# Substitutions in a minibinder against an XRE family regulator

The target was a transcriptional regulator of the XRE family from the Terrabacteria group, or possibly one domain of that protein.

Target sequence: MDARVKAFGMRVRYFRKLLGISQDDLAEKAGMHRTYIGAIERGERNVSLLNILRLADALEIKVKELFNVDID

Starting binder, 88 residues: SFEKTLKKETSQLVNKMPSPEEKEKIRKIANEVLDIYREAKAAGEKKLSAATKKKIRKLVPERLKTIPSLKYQFDFVDIIYEAYKNDQ

This is the structural model for those sequences.
Amino acid sequence: MDARVKAFGMRVRYFRKLLGISQDDLAEKAGMHRTYIGAIERGERNVSLLNILRLADALEIKVKELFNVDID
Amino acid sequence: SFEKTLKKETSQLVNKMPSPEEKEKIRKIANEVLDIYREAKAAGEKKLSAATKKKIRKLVPERLKTIPSLKYQFDFVDIIYEAYKNDQ
């Protein structure tokens, strides 16, 4: 899987953990299945634009925060 | 407790770090998080509220940007998460 997809998943996990919520909690807030959240965080899924927007809303951050990491 | 876990695991993390400057940055960030926690406790929160956790979520990324290692940044976030789980 592309390193940039892994970086995105790491950013989702980063913000979820900072909010102190479980993958189940994030799934409920974002309107997604729990297993989909786990796969996203591990970089195993190509996330649609709509789902990126849903994740940012659920995490209560700006979309750009999900991409604010330097990966070569 | 939140505070005991945060202090213990932060100490363990900084002991692994090679740079004295980065160690001090992590210690300062941990102390800022502790300040937020202590203010919440003084305000009567028995468990940290969602609002207090959002304060931590806003602070920590801005501070961690000064730590070049993404691994140590994520390690510190893991420490925060563990401290949340031990919040009594």

The site centered on a target helix bearing Met10, Tyr14, Phe15, Lys17, Leu18 and Leu19, flanked by the loop residues Gly20, Glu60, Ile61 and Val69. The binder faced this largely nonpolar surface with its third helix (including positions 54 to 64) and its fourth (including 70 to 84). All structures were modeled, so every effect on binding is a prediction and not a measurement.

## Round 1: lysine 54, proline 61 and aspartate 78 to glutamate

Placing glutamate at all three positions raised a flag for a large predicted loss of affinity. The binder's Lys54 had formed a salt bridge with target Glu60, Pro61 had rested on target Tyr14 and Leu18, and Asp78 had paired with target Lys17. The variant had no reliable docked structure. Charge reversal at 54 and a charge against nonpolar surface at 61 were both plausible causes.

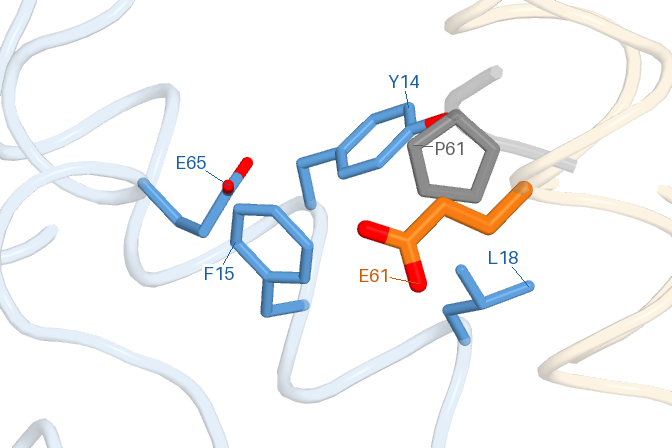
Proline 61 to glutamate near target Tyr14, Phe15, Leu18 and Glu65, with the old side chain gray, the new one orange and target residues blue. These views use one predicted model apiece and draw its polar contacts as dashes; the text counts only contacts that most of the models share.

## Round 2: phenylalanine 74 to asparagine, tyrosine 81 to lysine

With asparagine at 74 and lysine at 81, predicted binding became much worse. The binder's Phe74 had covered target Met10 and Tyr14, while Tyr81 had lain against target Lys17 and Gly20. Both rings gave way to polar side chains, and no dependable complex emerged to apportion the blame.

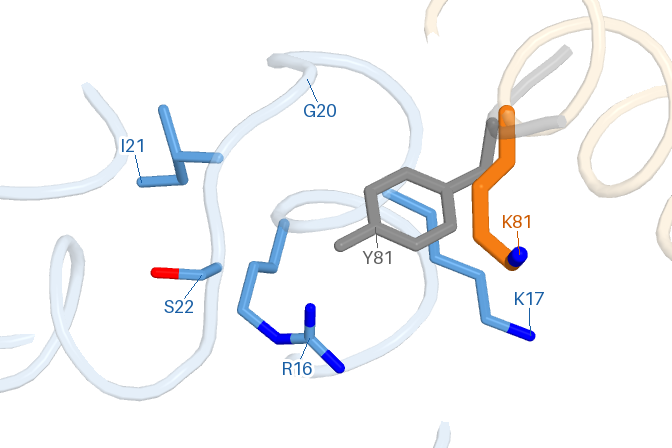
Tyrosine 81 to lysine near target Lys17 and Gly20.

## Round 3: tyrosine 84 to isoleucine

Compared with the running best, the Ile84 binder showed a large loss of predicted affinity. Its Tyr84 had contacted target Leu18 and Gly20 and hydrogen-bonded to the Leu18 backbone. The variant's placement was uncertain, but isoleucine offers neither a flat ring nor a hydroxyl, which suggested that nonpolar bulk alone was insufficient.

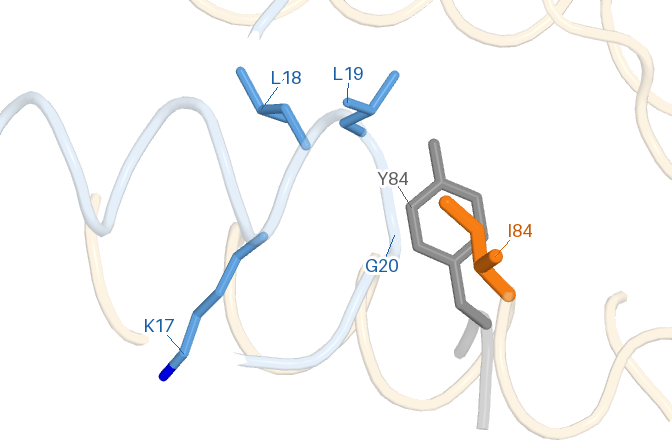
Tyrosine 84 to isoleucine near target Leu18 and Gly20.

## Round 4: arginine 57 to tryptophan

Carrying Trp57, the binder was expected to attach less firmly. Arg57 had lain across target Phe15, Leu18, Leu19 and Ile61 and hydrogen-bonded to the backbone of target Glu60. Tryptophan touched all these residues but lost the hydrogen bond. Its broad, rigid ring may have fitted the patch poorly.

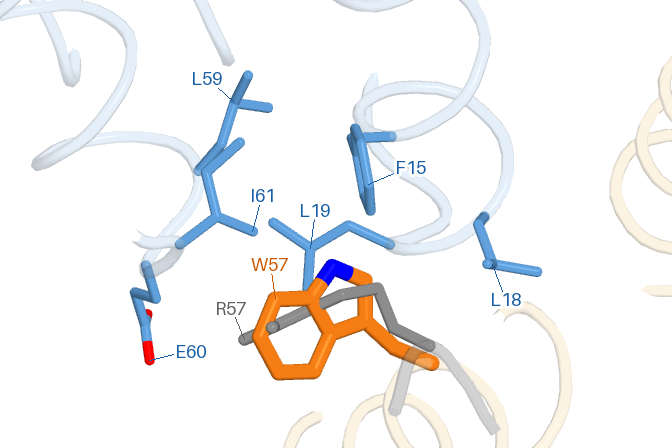
Arginine 57 to tryptophan near target Phe15, Leu18, Leu19, Glu60 and Ile61.

## Round 5: lysine 54 to phenylalanine, phenylalanine 74 to isoleucine

The Phe54 and Ile74 variant was predicted to bind worse than the running best. Phe54 gave up the salt bridge to target Glu60 and found no lasting partner. Ile74 left target Tyr14 and only grazed Met10.

Elsewhere, the binder's Arg57 took up a salt bridge with target Glu60 but left Phe15 and Ile61. Its Leu70 reached target Met10, and its Tyr84 lost the backbone hydrogen bond. Either substitution could have driven this rearrangement.

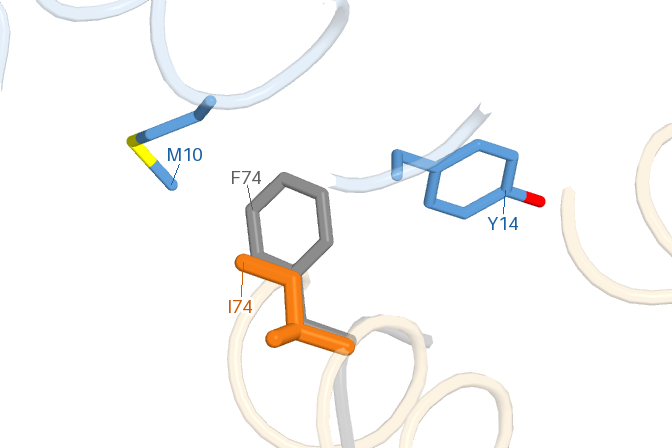
Phenylalanine 74 to isoleucine near target Met10 and Tyr14.

## Round 6: tyrosine 81 to lysine

According to the prediction, Lys81 alone made the binder far worse at holding the target, enough to account for round 2. No trustworthy complex was obtained. The ring had lain against target Lys17 and Gly20, so lysine probably sacrificed a flat contact while bringing like charges together.

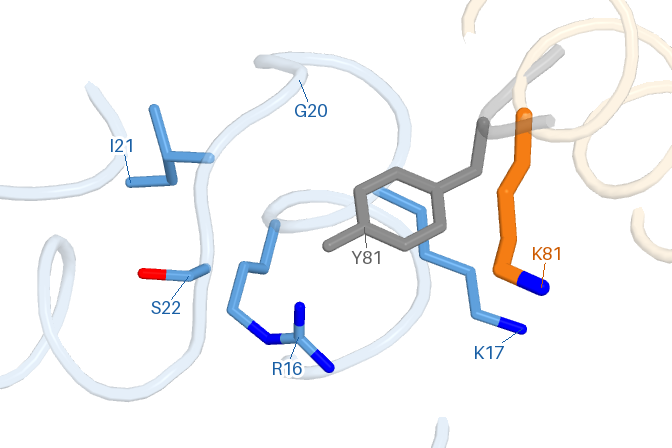
Tyrosine 81 to lysine near target Arg16, Lys17 and Gly20.

## Round 7: arginine 57 to isoleucine, leucine 64 to histidine

The pairing of Ile57 and His64 was flagged for a predicted gain in affinity, and it became the running best. Ile57 kept target Phe15, Leu18 and Leu19 but gave up Ile61 and the hydrogen bond to the Glu60 backbone, which was evidently dispensable. His64 touched target Tyr14 as leucine had, and added a hydrogen bond to it. The binder's Val77 also reached target Lys17. An aliphatic side chain on a nonpolar patch and a polar partner for tyrosine both made chemical sense, but their contributions were not separated.

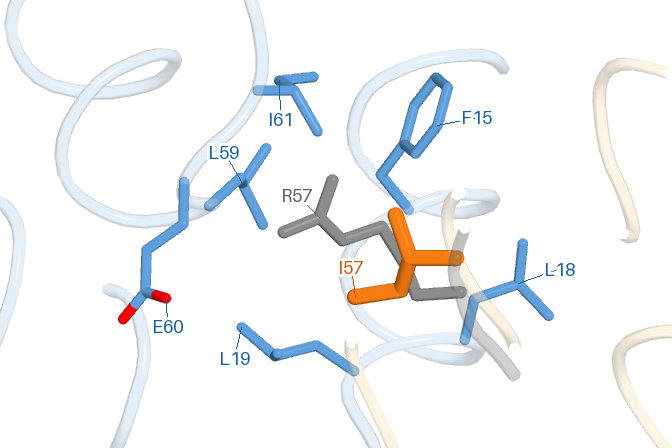
Arginine 57 to isoleucine near target Phe15, Leu18 and Leu19.

## Round 8: phenylalanine 74 to methionine, aspartate 78 to asparagine, tyrosine 84 to proline

When it came to Met74, Asn78 and Pro84 together, modeled binding fell sharply, with no credible docking. The binder lost the ring over target Met10 and Tyr14, the charge facing target Lys17, and the tyrosine bonded to target Leu18. Proline could also have disturbed the fourth helix.

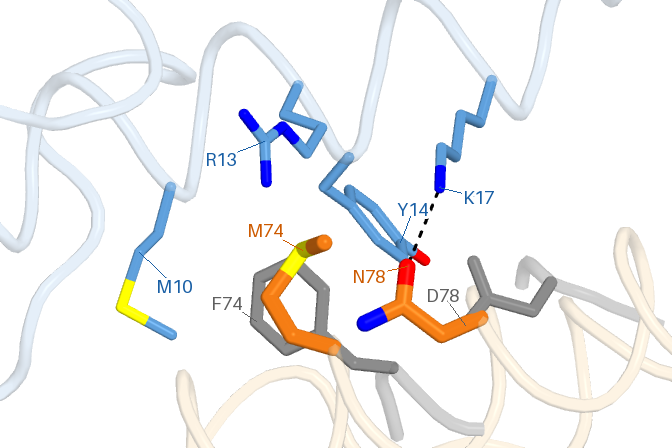
Phenylalanine 74 to methionine and aspartate 78 to asparagine near target Met10, Tyr14 and Lys17.

## Round 9: phenylalanine 74 to tyrosine

Relative to the running best, the Tyr74 binder showed a gain in computed affinity, and the substitution was carried forward. Tyrosine covered target Met10 and Tyr14 just as phenylalanine had. No new hydrogen bond appeared, so the contacts did not explain the gain.

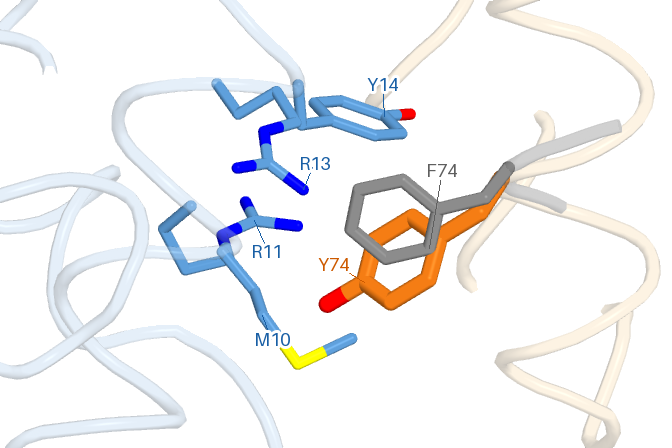
Phenylalanine 74 to tyrosine near target Met10 and Tyr14.

## Round 10: leucine 70 to phenylalanine

With Phe70, the binder was expected to attach about as firmly as before, and leucine was retained. In the running best, Leu70 only brushed target Asp70, whereas the ring settled against both target Val69 and Asp70. Extra contact with this loop apparently counted for little.

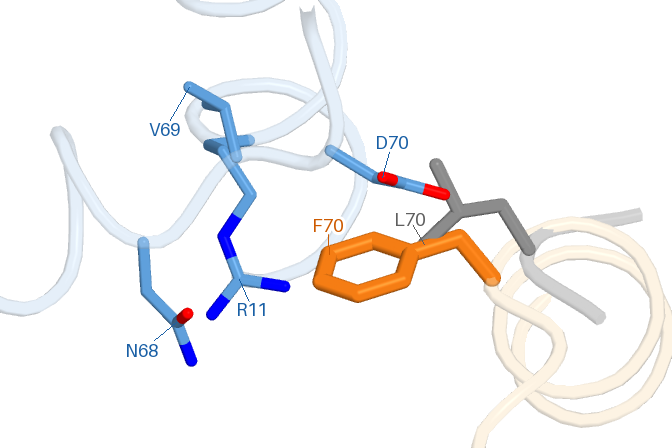
Leucine 70 to phenylalanine near target Val69 and Asp70.

## Round 11: proline 61 to phenylalanine

The prediction had the Phe61 variant binding far worse than the running best. The binder's Pro61 had nestled against target Tyr14, Phe15 and Leu18. Phenylalanine kept only Phe15 and reached toward target Glu65, while the binder's Ile57 lost its own contact with Phe15. The space seemed to suit a compact residue.

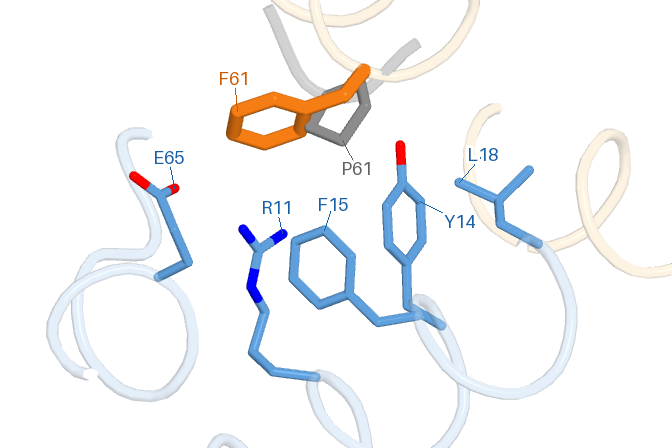
Proline 61 to phenylalanine near target Tyr14, Phe15, Leu18 and Glu65.

## Round 12: aspartate 78 to methionine, tyrosine 84 to phenylalanine

Met78 and Phe84 were predicted to make the binder much worse at holding the target, and no convincing complex formed. Methionine could not keep the salt bridge to target Lys17, and phenylalanine lacked the hydroxyl that presumably bonded to the target Leu18 backbone. Either loss might have been responsible.

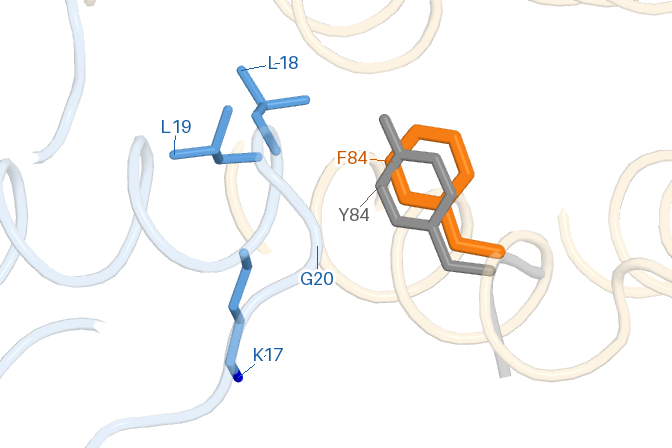
Tyrosine 84 to phenylalanine near target Leu18 and Gly20, with the variant laid onto the earlier design's pose.

## Round 13: isoleucine 57 to glycine, valine 60 to methionine

Gly57 with Met60 drew a flag for a predicted loss of affinity. Glycine abandoned target Phe15 and Leu19 and scarcely reached Leu18, while Met60 kept valine's contact with target Leu18. The binder's Pro61 lost all its partners, although Tyr81 gained contact with target Ile21 and a hydrogen bond to its backbone. Removing the side chain at 57 probably loosened the third helix from the target.

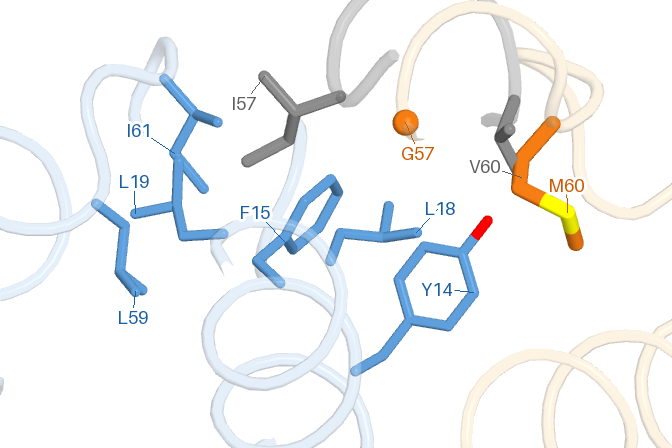
Isoleucine 57 to glycine and valine 60 to methionine near target Phe15, Leu18 and Leu19.

## Round 14: isoleucine 57 to lysine, valine 77 to isoleucine, tyrosine 84 to leucine

For Lys57, Ile77 and Leu84 combined, predicted binding was much worse, and the binder's position was unresolved. Lysine returned a charge to the site facing target Phe15, Leu18 and Leu19, and isoleucine added bulk where Val77 had met target Tyr14, Lys17 and Leu18. Given round 3, losing Tyr84 might have sufficed, so little could be concluded about the others.

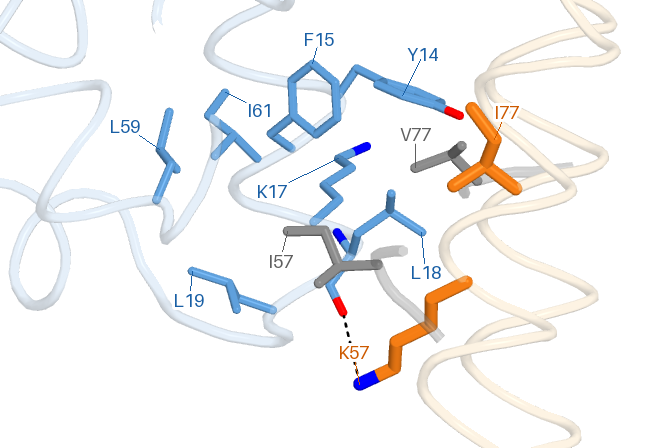
Isoleucine 57 to lysine and valine 77 to isoleucine near target Tyr14, Phe15, Lys17, Leu18 and Leu19.

## Round 15: tyrosine 81 to lysine

Set against the running best, which now held Ile57, His64 and Tyr74, the Lys81 binder showed a large drop in predicted affinity. Again it docked unreliably. Improvements elsewhere apparently could not compensate for losing the ring against target Lys17 and Gly20.

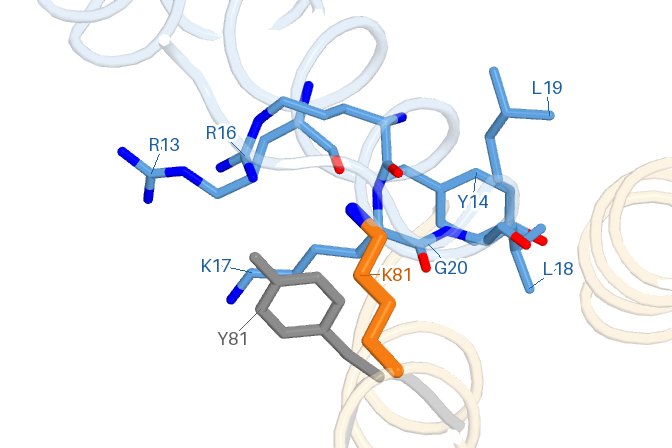
Tyrosine 81 to lysine near target Lys17 and Gly20, with the variant laid onto the earlier design's pose.

## Round 16: lysine 54 to arginine, isoleucine 57 to methionine, valine 60 to isoleucine

Bearing Arg54, Met57 and Ile60, the binder was expected to attach more firmly, and it became the running best. Arg54 preserved the salt bridge to target Glu60, though it approached the like charge of target Lys29. Met57 retained target Phe15, Leu18 and Leu19, and Ile60 retained Leu18. Flexible methionine and the larger isoleucine may have fitted more closely, but the unchanged partners left this uncertain.

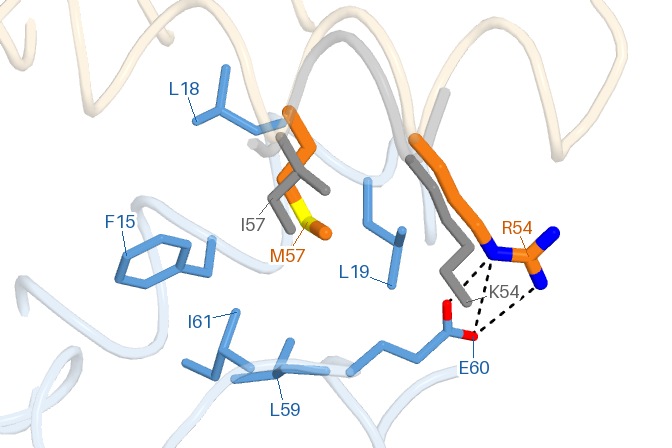
Isoleucine 57 to methionine and lysine 54 to arginine near target Phe15, Leu18, Leu19 and Glu60.

## Round 17: arginine 54 to lysine

According to the prediction, the Lys54 variant bound much like the running best, so arginine stayed. Lysine kept the salt bridge to target Glu60, avoided target Lys29 and touched target Leu19, as did the binder's Lys53. Either positive residue therefore seemed adequate, suggesting that the preceding gain came from position 57, 60 or both.

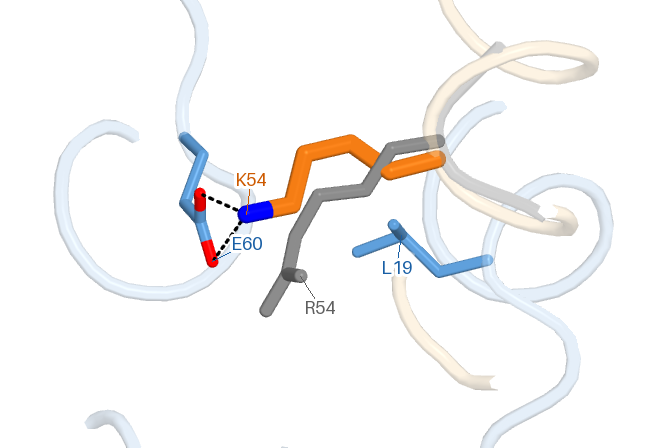
Arginine 54 to lysine near target Leu19 and Glu60.

## Round 18: arginine 54 to tryptophan, tyrosine 74 to isoleucine, tyrosine 81 to phenylalanine

Trp54, Ile74 and Phe81 together were predicted to leave the binder far worse at holding the target, with no well-defined complex. They removed the charge paired with target Glu60, the ring over target Met10 and Tyr14, and the hydroxyl of the ring beside target Lys17 and Gly20. The first two changes echoed round 5, so the effect of Phe81 remained unknown.

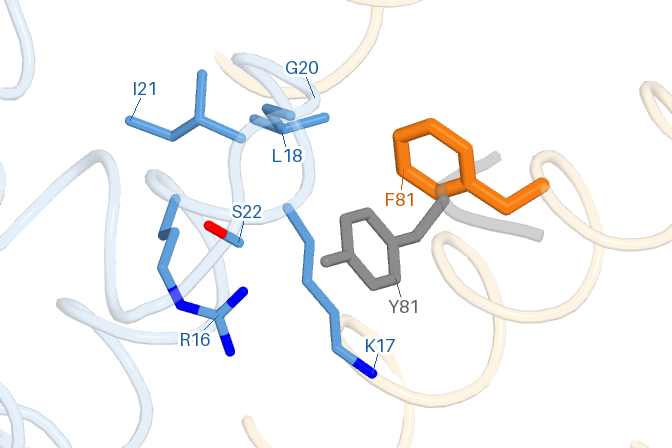
Tyrosine 81 to phenylalanine near target Lys17 and Gly20.

## The final design

The best design overall came from round 16 and differed from the start by Arg54, Met57, Ile60, His64 and Tyr74. It was predicted to bind far better than the starting binder, and its interface was modeled with confidence.

Final sequence: SFEKTLKKETSQLVNKMPSPEEKEKIRKIANEVLDIYREAKAAGEKKLSAATKRKIMKLIPERHKTIPSLKYQYDFVDIIYEAYKNDQ

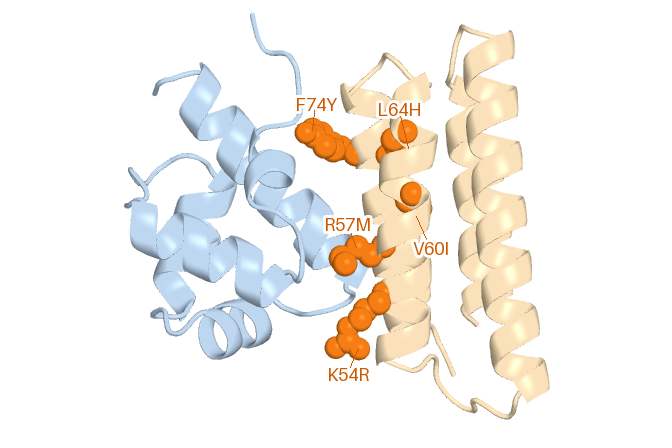
The final complex, with the target pale blue, the binder pale orange and side chains that differ from the start as orange spheres.

## What the target wants from a binder

The predictions favored close nonpolar contact around target Tyr14, Phe15, Leu18 and Leu19. On the binder's third helix, that meant methionine or isoleucine at 57, isoleucine or valine at 60, and compact proline at 61. Histidine at 64 supplied a hydrogen bond to target Tyr14, though it was never tested alone.

On the fourth helix, the predictions favored tyrosine at 74 over target Met10 and Tyr14, at 81 against Lys17 and Gly20, and at 84 beside the Leu18 backbone, with Val77 among them. Complementary charges flanked this core: lysine or arginine at 54 for target Glu60, and aspartate at 78 for target Lys17, although Asp78 was only ever replaced alongside other residues. Position 70 accepted leucine or phenylalanine.

The clearest things to avoid were large rings at 57 or 61, lysine at 81 and replacement of Tyr84. Designs with glycine at 57, no ring at 74 or no positive charge at 54 were also predicted to bind worse, though each carried other substitutions too.